# Designing a minibinder against a ChrR-like cupin

The target was a ChrR-like cupin domain-containing protein from Chromobacterium.

Target sequence: MDNTAPILTSSSDWHWSPTPYPGADFVWLRRNPDGGGSALLKLAKGAKLPLHQHPGTEQVFVTAGKLKVGEHVLNKGDHLFIDAHVPHTVEALQATVYLTLSETDGVELLEPGQTG

Starting binder sequence: SIEAILAFAKKKYAEKNPDKADLFEKAFKEALEKFRKGNKLKLPRKELDKFYKYMKDKYGINPEDYKDALNIPQ

This is the structural model for those sequences.
């Protein structure tokens, strides 16, 4: 019975949690049992996520504001697909909310200033 | 950055274990170095689980006290 039922997450249920990065908060909408899921990121104007990459694919969909992902500027309604292991930065050019869809769990972090 | 993740994880751990923040920082740095490959830290789900087990087995550090710092969407 419960294994097949849809799972609703209403916006009234959102509980924003801080990230390590100033001005950036998140809420998980779905955490898949085998890894990955969907989340909203809320970034204040000028907030940044440093250079990073993911072990799986990522999709970004801007629901509000204006977001720079690497060299791409995304407005409300824009979508960006990012393949696994592709490095990128994130910067909010305006106060922004975006949906991220992650294929899998995990972190891939790059050391700044060490690569020549 | 790794420094930001360390600081965030240390803060989370210290909230539940206030007198063990320095112990956590030392353990977490050592574990990160063990799992690092060159200038990259790659911890997909299976490596994250090994990282958690290593921290618990070697240092007695419970993943529930800090793992949320490693589960941030981006």
């Amino acid at each position: 019975m419960d294994n097949t039922a849809p799972i609703l997450t209403s916006s009234s249920d959102w509980h924003w949690s801080p990230t390590p990065y100033p001005g950036a908060d998140f809420v998980w909408l779905r955490r898949n049992p085998d890894g990955g899921g969907s989340a909203l990121l809320k970034l204040a104007k000028g907030a940044k996520l440093p250079l990073h990459q993911h072990p799986g694919t990522e999709q970004v969909f801007v629901t509000a504001g204006k977001l720079k992902v690497g060299e791409h500027v995304l407005n409300k309604g824009d979508h960006l697909f990012i393949d696994a292991h592709v490095p990128h930065t994130v910067e909010a050019l305006q106060a922004t909310v975006y949906l991220t869809l992650s294929e899998t769990d995990g972190v891939e972090l790059l050391e700044p200033g060490q690569t020549g | 950055s790794i420094e930001a993740i360390l600081a965030f994880a240390k803060k989370k751990y210290a909230e539940k274990n206030p007198d063990k923040a320095d112990l956590f920082e030392k353990a977490f740095k050592e574990a990160l170095e063990k799992f690092r490959k060159g200038n990259k830290l790659k911890l997909p789900r299976k490596e994250l689980d090994k990282f958690y087990k290593y921290m618990k087995d070697k240092y007695g550090i419970n993943p529930e006290d800090y793992k949320d710092a490693l589960n941030i969407p981006q």

Every structure and every change in binding described here was predicted by computation, and none was measured.

## The first helix, the strand and the tail

Trial 1 made the mutations F8L and R45S in the starting binder, our first template, and the result was a large predicted loss. F8, in the binder's first helix, had rested against target T19 and P20, while R45, in its third helix, had formed a salt bridge with target D105. The mutant could not be placed reliably on the target. Losing the ring, the charge or both may have been responsible.

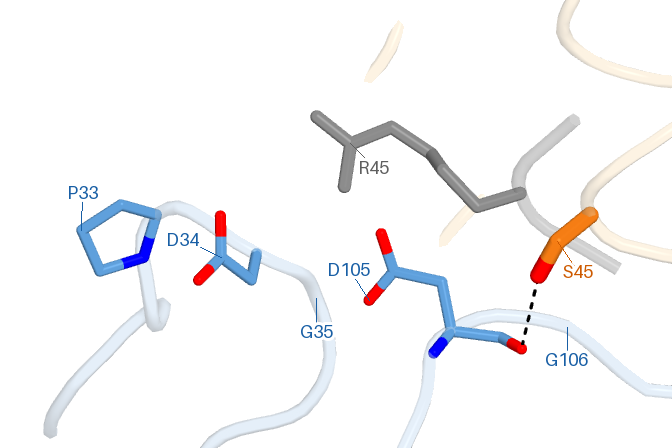
R45S near target D105 and G106, with the old side chain in gray, the new one in orange and the target's residues in blue. Here and below, any dashes link polar atoms that lie close in one sampled model; only those that persist from model to model count as bonds in the text.

Trial 2 changed the binder's C-terminal tail with I72T and Q74M, and gave a predicted loss. I72 had lain against target T19, P20 and F26. Q74 had hydrogen-bonded to target H52 and, through its backbone, to Y98. Without a dependable model of the new complex, the cause stayed open.

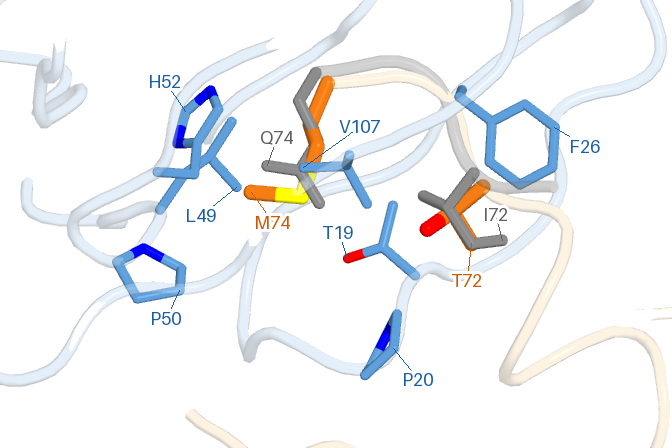
Q74M and I72T, with target T19, P20, F26, L49 and H52.

Trial 3 paired Q74M with P44I, for a large predicted gain. M74 gave up the glutamine's hydrogen bonds and settled among target Y21, L49, P50, H52, V107 and L109, a mostly hydrophobic pocket that plausibly suited a flexible, nonpolar side chain. I44, just past the binder's strand, kept the proline's contact with target P55 and added G106. Since Q74M had also been part of a loss, I could not credit it alone. This design became the template.

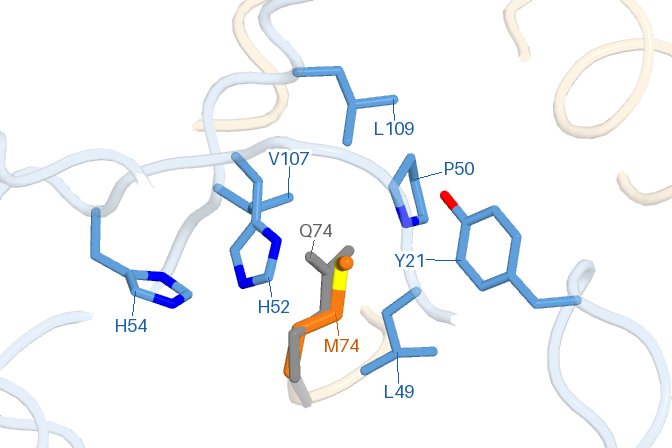
Q74M among target Y21, L49, P50, H52, V107 and L109.

In trial 4, L41A and P73M in the binder brought a large predicted loss. Binder L41 had paired its backbone with target L109 and leaned on that residue. P73 had sat against F26, W28, A39 and the target's own L41. No trustworthy placement emerged, so I could only infer that trimming the leucine, or replacing a compact, rigid proline with a long chain, spoiled the fit.

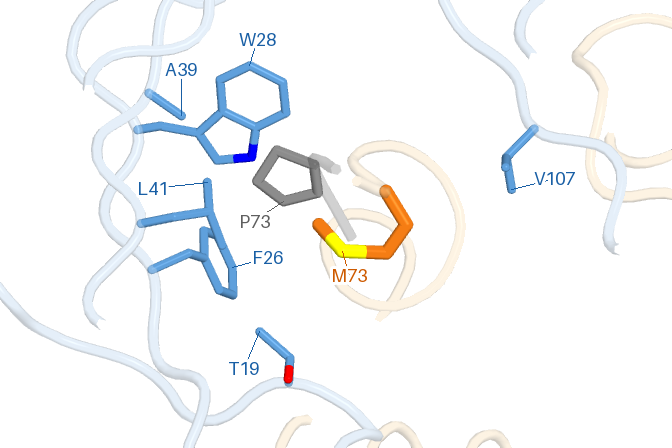
P73M beside target F26, W28, A39 and L41.

Trial 5 put L41F and L43F into the binder's strand and came out as a predicted loss. The leucines had made backbone hydrogen bonds with target L109 and V107, respectively, and covered their side chains. F41 only grazed target L109 and E111, and F43 held no lasting contact. The rings were probably too bulky to let the strands pair.

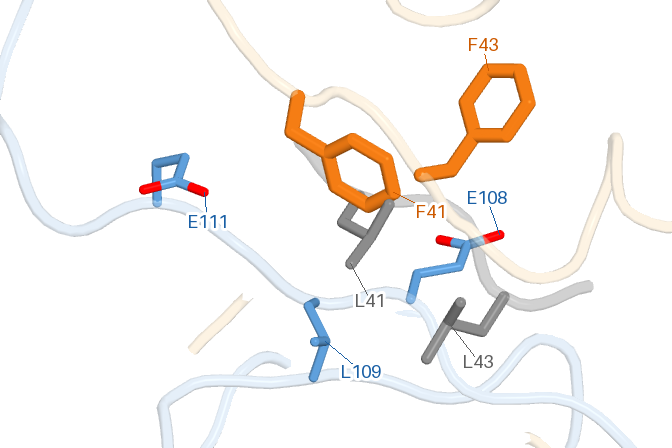
L41F and L43F near target E108, L109 and E111, with the old binder overlaid on the new pose.

## The N-terminus and the patch around target P20

Trial 6, I2K with R36F, left predicted binding essentially unchanged. In the template, neither loop position had a persistent contact with the target, and neither new side chain found one, which may explain the tolerance for such different chemistry. Binder K40 slipped off target L110 at little apparent cost. The template stayed as it was.

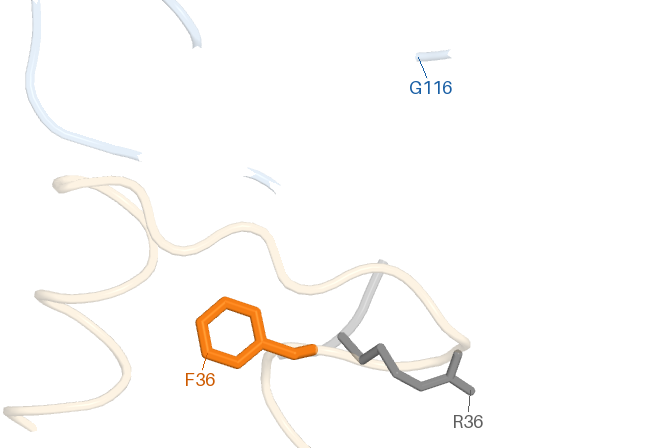
R36F, shown with target G116.

Trial 7 combined I2W with F8G, and a large predicted loss followed. I2 had been contributing no regular contact, but F8 had spanned target P18, T19 and P20. Aromatic rings stack well on prolines, and glycine offers no side chain at all. That made F8G my main suspect, although the mutations came together and the new complex was too uncertain to inspect.

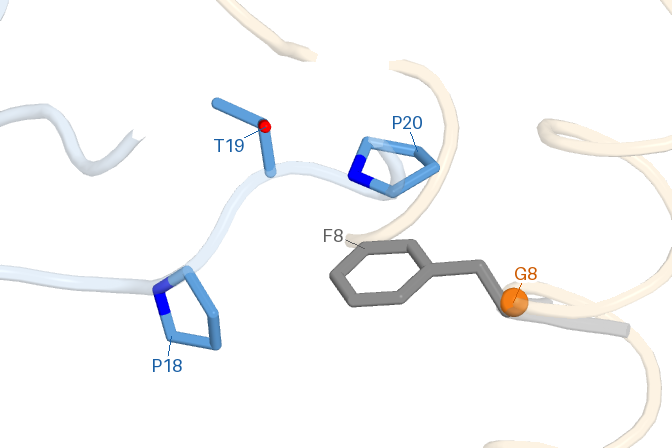
F8G opposite target P18, T19 and P20.

With I2Y and I72T, trial 8 produced a predicted gain. Y2 reached target L109 and E111 and hydrogen-bonded to the latter, as a large ring with a polar tip can. The smaller T72 stayed on target P20 and F26 but left T19 in this model, and binder R45 lost its salt bridge to target D105. The tyrosine's new contacts offered the readiest explanation, though nothing isolated them. Both mutations entered the template, which now held the very pair that had lost in trial 2. Their surroundings evidently mattered.

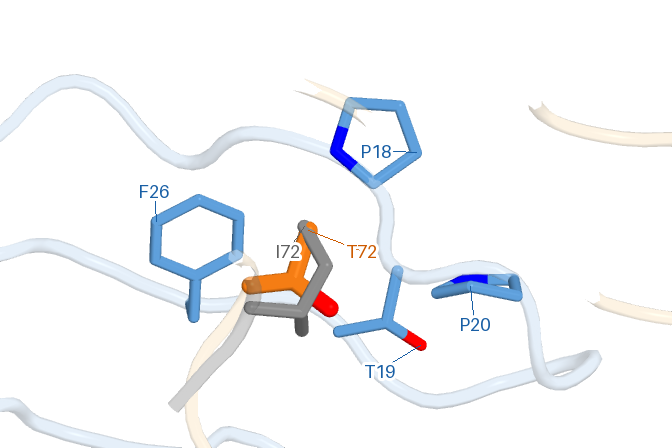
I72T beside target P18, T19, P20 and F26.

Trial 9 introduced A4L and P73W, at a large predicted loss. Binder position 4 touched target Y21 both before and after. W73, however, abandoned the proline's place against target F26, W28, A39 and L41 and lay on Y21 instead. Its neighbours suffered too: T72 lost target P20, and M74 lost target Y21 and L49. Tryptophan seemed too large for the site, disturbing the tail around it.

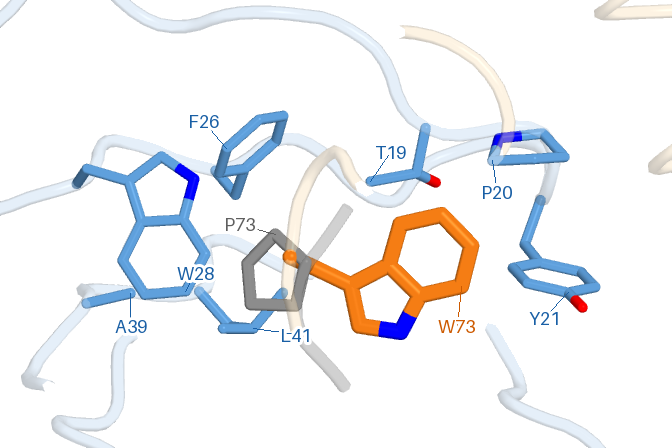
P73W with target Y21, F26, W28, A39 and L41.

## Along target G106 to Q114

For trial 10, the mutations were F8M and K42E, and the predicted loss was large. M8 still touched target P18, T19 and P20. E42 still lay against target E108, but now set one negative charge beside another. Nearby, the backbone hydrogen bonds from binder N39 to target E111 and from binder L41 to target L109 disappeared. Repulsion may have loosened the strand pairing, though the missing ring at position 8 could also have counted.

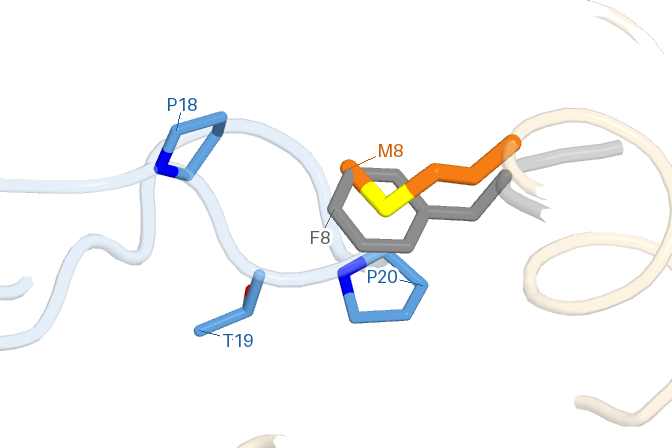
F8M against target P18, T19 and P20.

Trial 11 made I44Y and R45K and yielded a predicted gain. Where I44 had touched target P55 and G106, Y44 extended over V107 and E108 as well. Position 45 had no stable target contact as either arginine or lysine, so the broader tyrosine was the likelier contributor. Elsewhere, binder K40 gained contact with target E108, while binder L41 stopped packing against target L109. Both mutations were carried into the template.

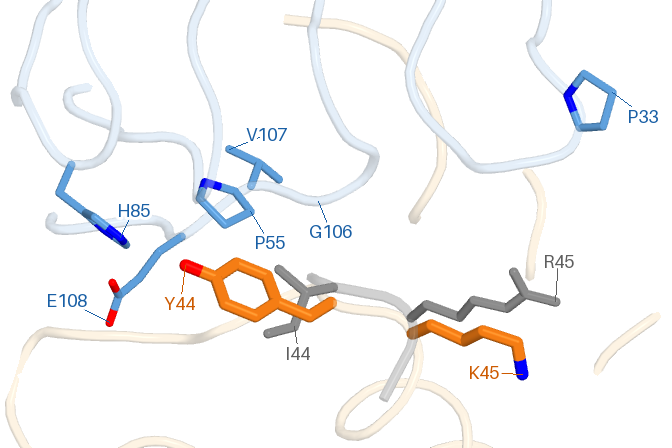
I44Y and R45K near target P55, G106, V107 and E108.

Trial 12, with S1N and N39S, ended in a predicted loss. Both original residues had only brushed the target's C-terminal loop. N1 now hydrogen-bonded to the backbone of target L110, and S39 touched target E111 and hydrogen-bonded to Q114. Packing against target L109 passed from binder L43 to binder L41. These contacts did not explain the loss, a reminder that added hydrogen bonds need not improve a design.

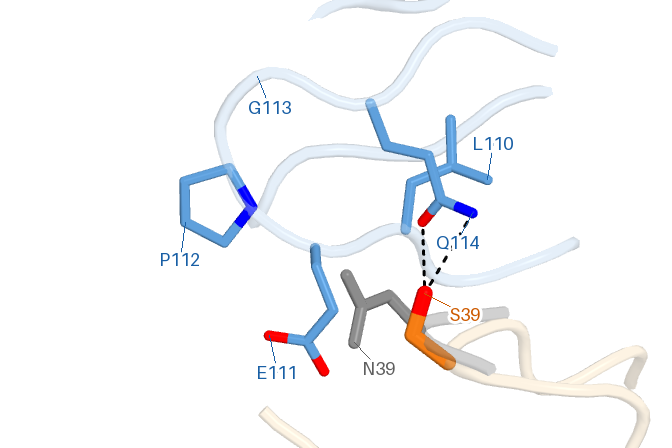
N39S alongside target L110 through Q114.

In trial 13, L43S and M74K led to a large predicted loss. S43 kept neither the leucine's backbone bond to target V107 nor its contact with V107 and L109. K74 stayed in the pocket and made a backbone hydrogen bond to target Y98, but lost P50 and L109, and the binder as a whole shifted. Both mutations put polar groups against nonpolar surface, which probably repaid little of the cost of shedding their water.

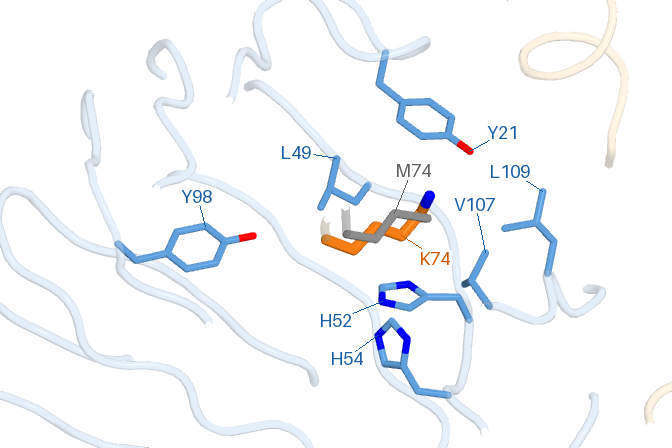
M74K among target Y21, L49, H52, Y98 and V107.

## The helices and the surface from target P18 to W28

Trial 14 tried L32F and A69I, and the outcome was a large predicted loss. Position 32, in the binder's second helix, had no sustained target contact in either form. I69 pressed on target P20, which alanine had hardly reached, but binder T72 lost P20 and binder Y2 lost target L109. The isoleucine may have crowded the tail, or the phenylalanine may have disturbed the binder's own fold.

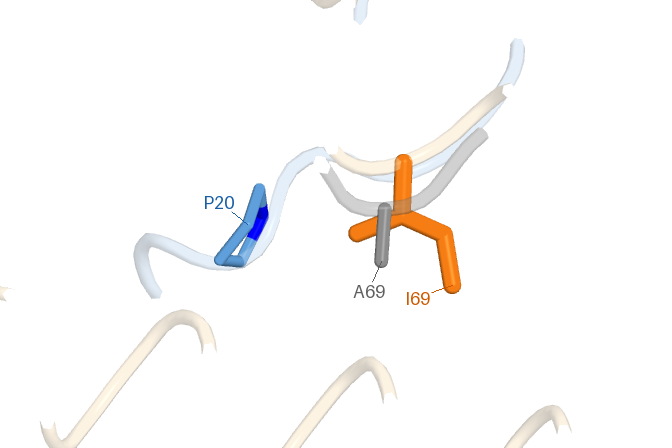
A69I next to target P20.

Trial 15 joined I5L to L32A and also gave a large predicted loss. Binder I5 had bridged target P20 and L109, whereas L5 reached only P20, and binder Y2 again came off L109. A new hydrogen bond from binder Y44 to target E108 did not compensate. Isoleucine's shape may have mattered. With both a larger and a smaller residue at position 32 accompanying losses, L32 may also have been supporting the fold.

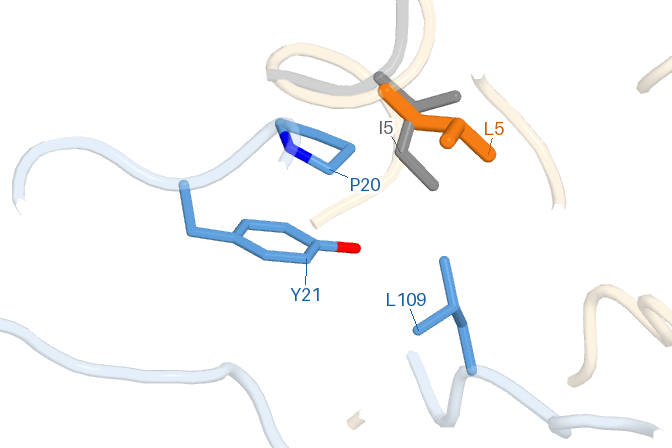
I5L with target P20, Y21 and L109.

T72M and P73E, in trial 16, registered a large predicted loss. In the template, T72 touched target T19, P20 and F26, and M72 exchanged T19 for Y21. E73 remained against target F26, W28 and A39 and even hydrogen-bonded to T100 and S102, but its carboxylate came close to target E58. Placing an acid in a largely nonpolar site, near another acid, likely outweighed those bonds.

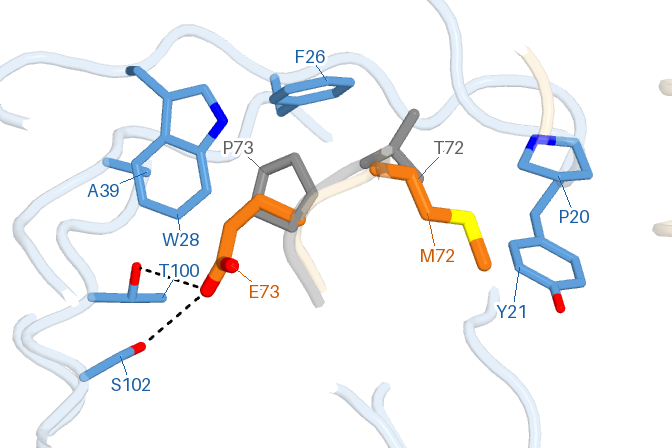
P73E and T72M with target P20, Y21, F26, W28, T100 and S102.

Trial 17 combined F8G with L43V, for a large predicted loss. F8 had covered target P18 to P20, and L43 had paired with target V107 while touching L109. As with the earlier glycine at position 8, the binder found no convincing position. The shorter valine may have added to the damage, but its share could not be separated.

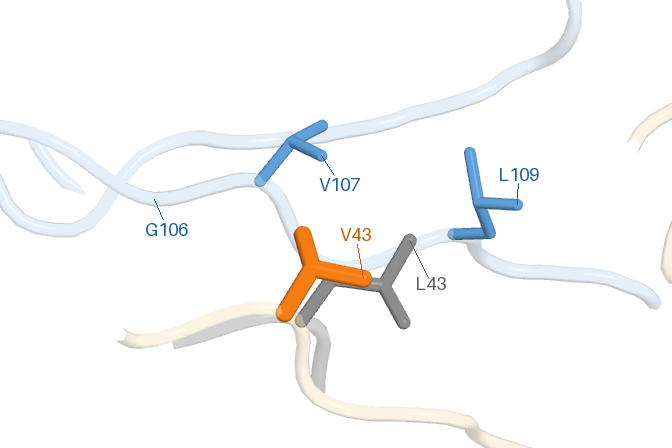
L43V near target G106, V107 and L109.

Trial 18 made F8I and K29V, and the predicted loss was again large. The ring over target P18 to P20 was gone, as was the second-helix lysine that had touched target T115. The new contacts could not be modelled with confidence. Taken with the leucine and methionine trials, this suggested that hydrophobicity alone was insufficient at position 8, though F8 was never mutated by itself.

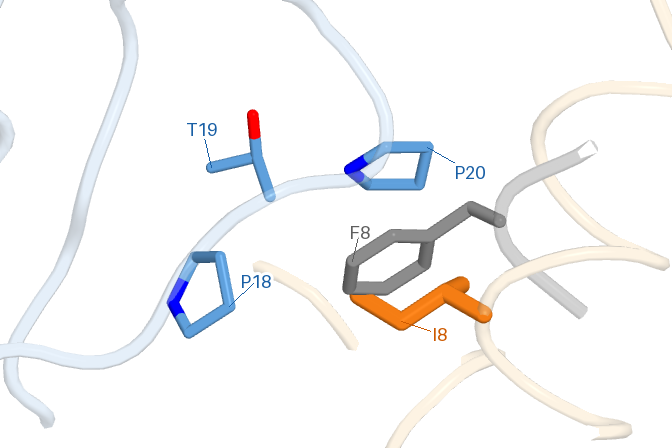
F8I facing target P18, T19 and P20.

## The interface as a whole

The best design was the template from trial 11. It carried I2Y, P44Y, R45K, I72T and Q74M, and showed a large predicted gain over the start, with a confidently modelled interface.

Final binder sequence: SYEAILAFAKKKYAEKNPDKADLFEKAFKEALEKFRKGNKLKLYKKELDKFYKYMKDKYGINPEDYKDALNTPM

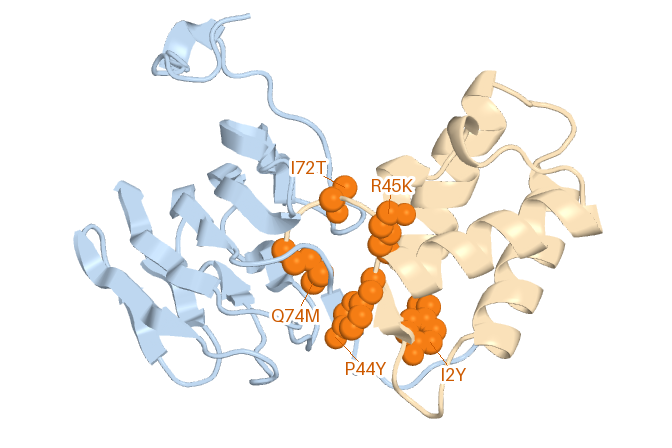
The whole final complex, with the target in pale blue, the binder in pale orange and the side chains that differ from the start as orange spheres.

So what did this target want? Because mutations came in pairs, each preference was an inference. The predictions favored a binder strand whose L41 and L43 paired, backbone to backbone, with target L109 and V107. They favored lysine at binder position 42, beside target E108, and a broad tyrosine at 44, over target P55 and G106 to E108.

In the binder's tail, they favored a compact proline at 73 against target F26, W28 and A39, and a flexible, nonpolar methionine at 74 in the pocket around target Y21, L49 and H52, with threonine accepted at 72. At the other end of the chain, they favored an aromatic F8 over target P18 to P20, I5 bridging target P20 and L109, and Y2 reaching L109.

The predictions went against acids near target E108 or E58, polar replacements for binder L43 and M74, rings at binder positions 41 and 43, larger residues at 73, and giving up the ring at 8. They also argued for leaving binder L32 alone, even though it had no regular contact with the target.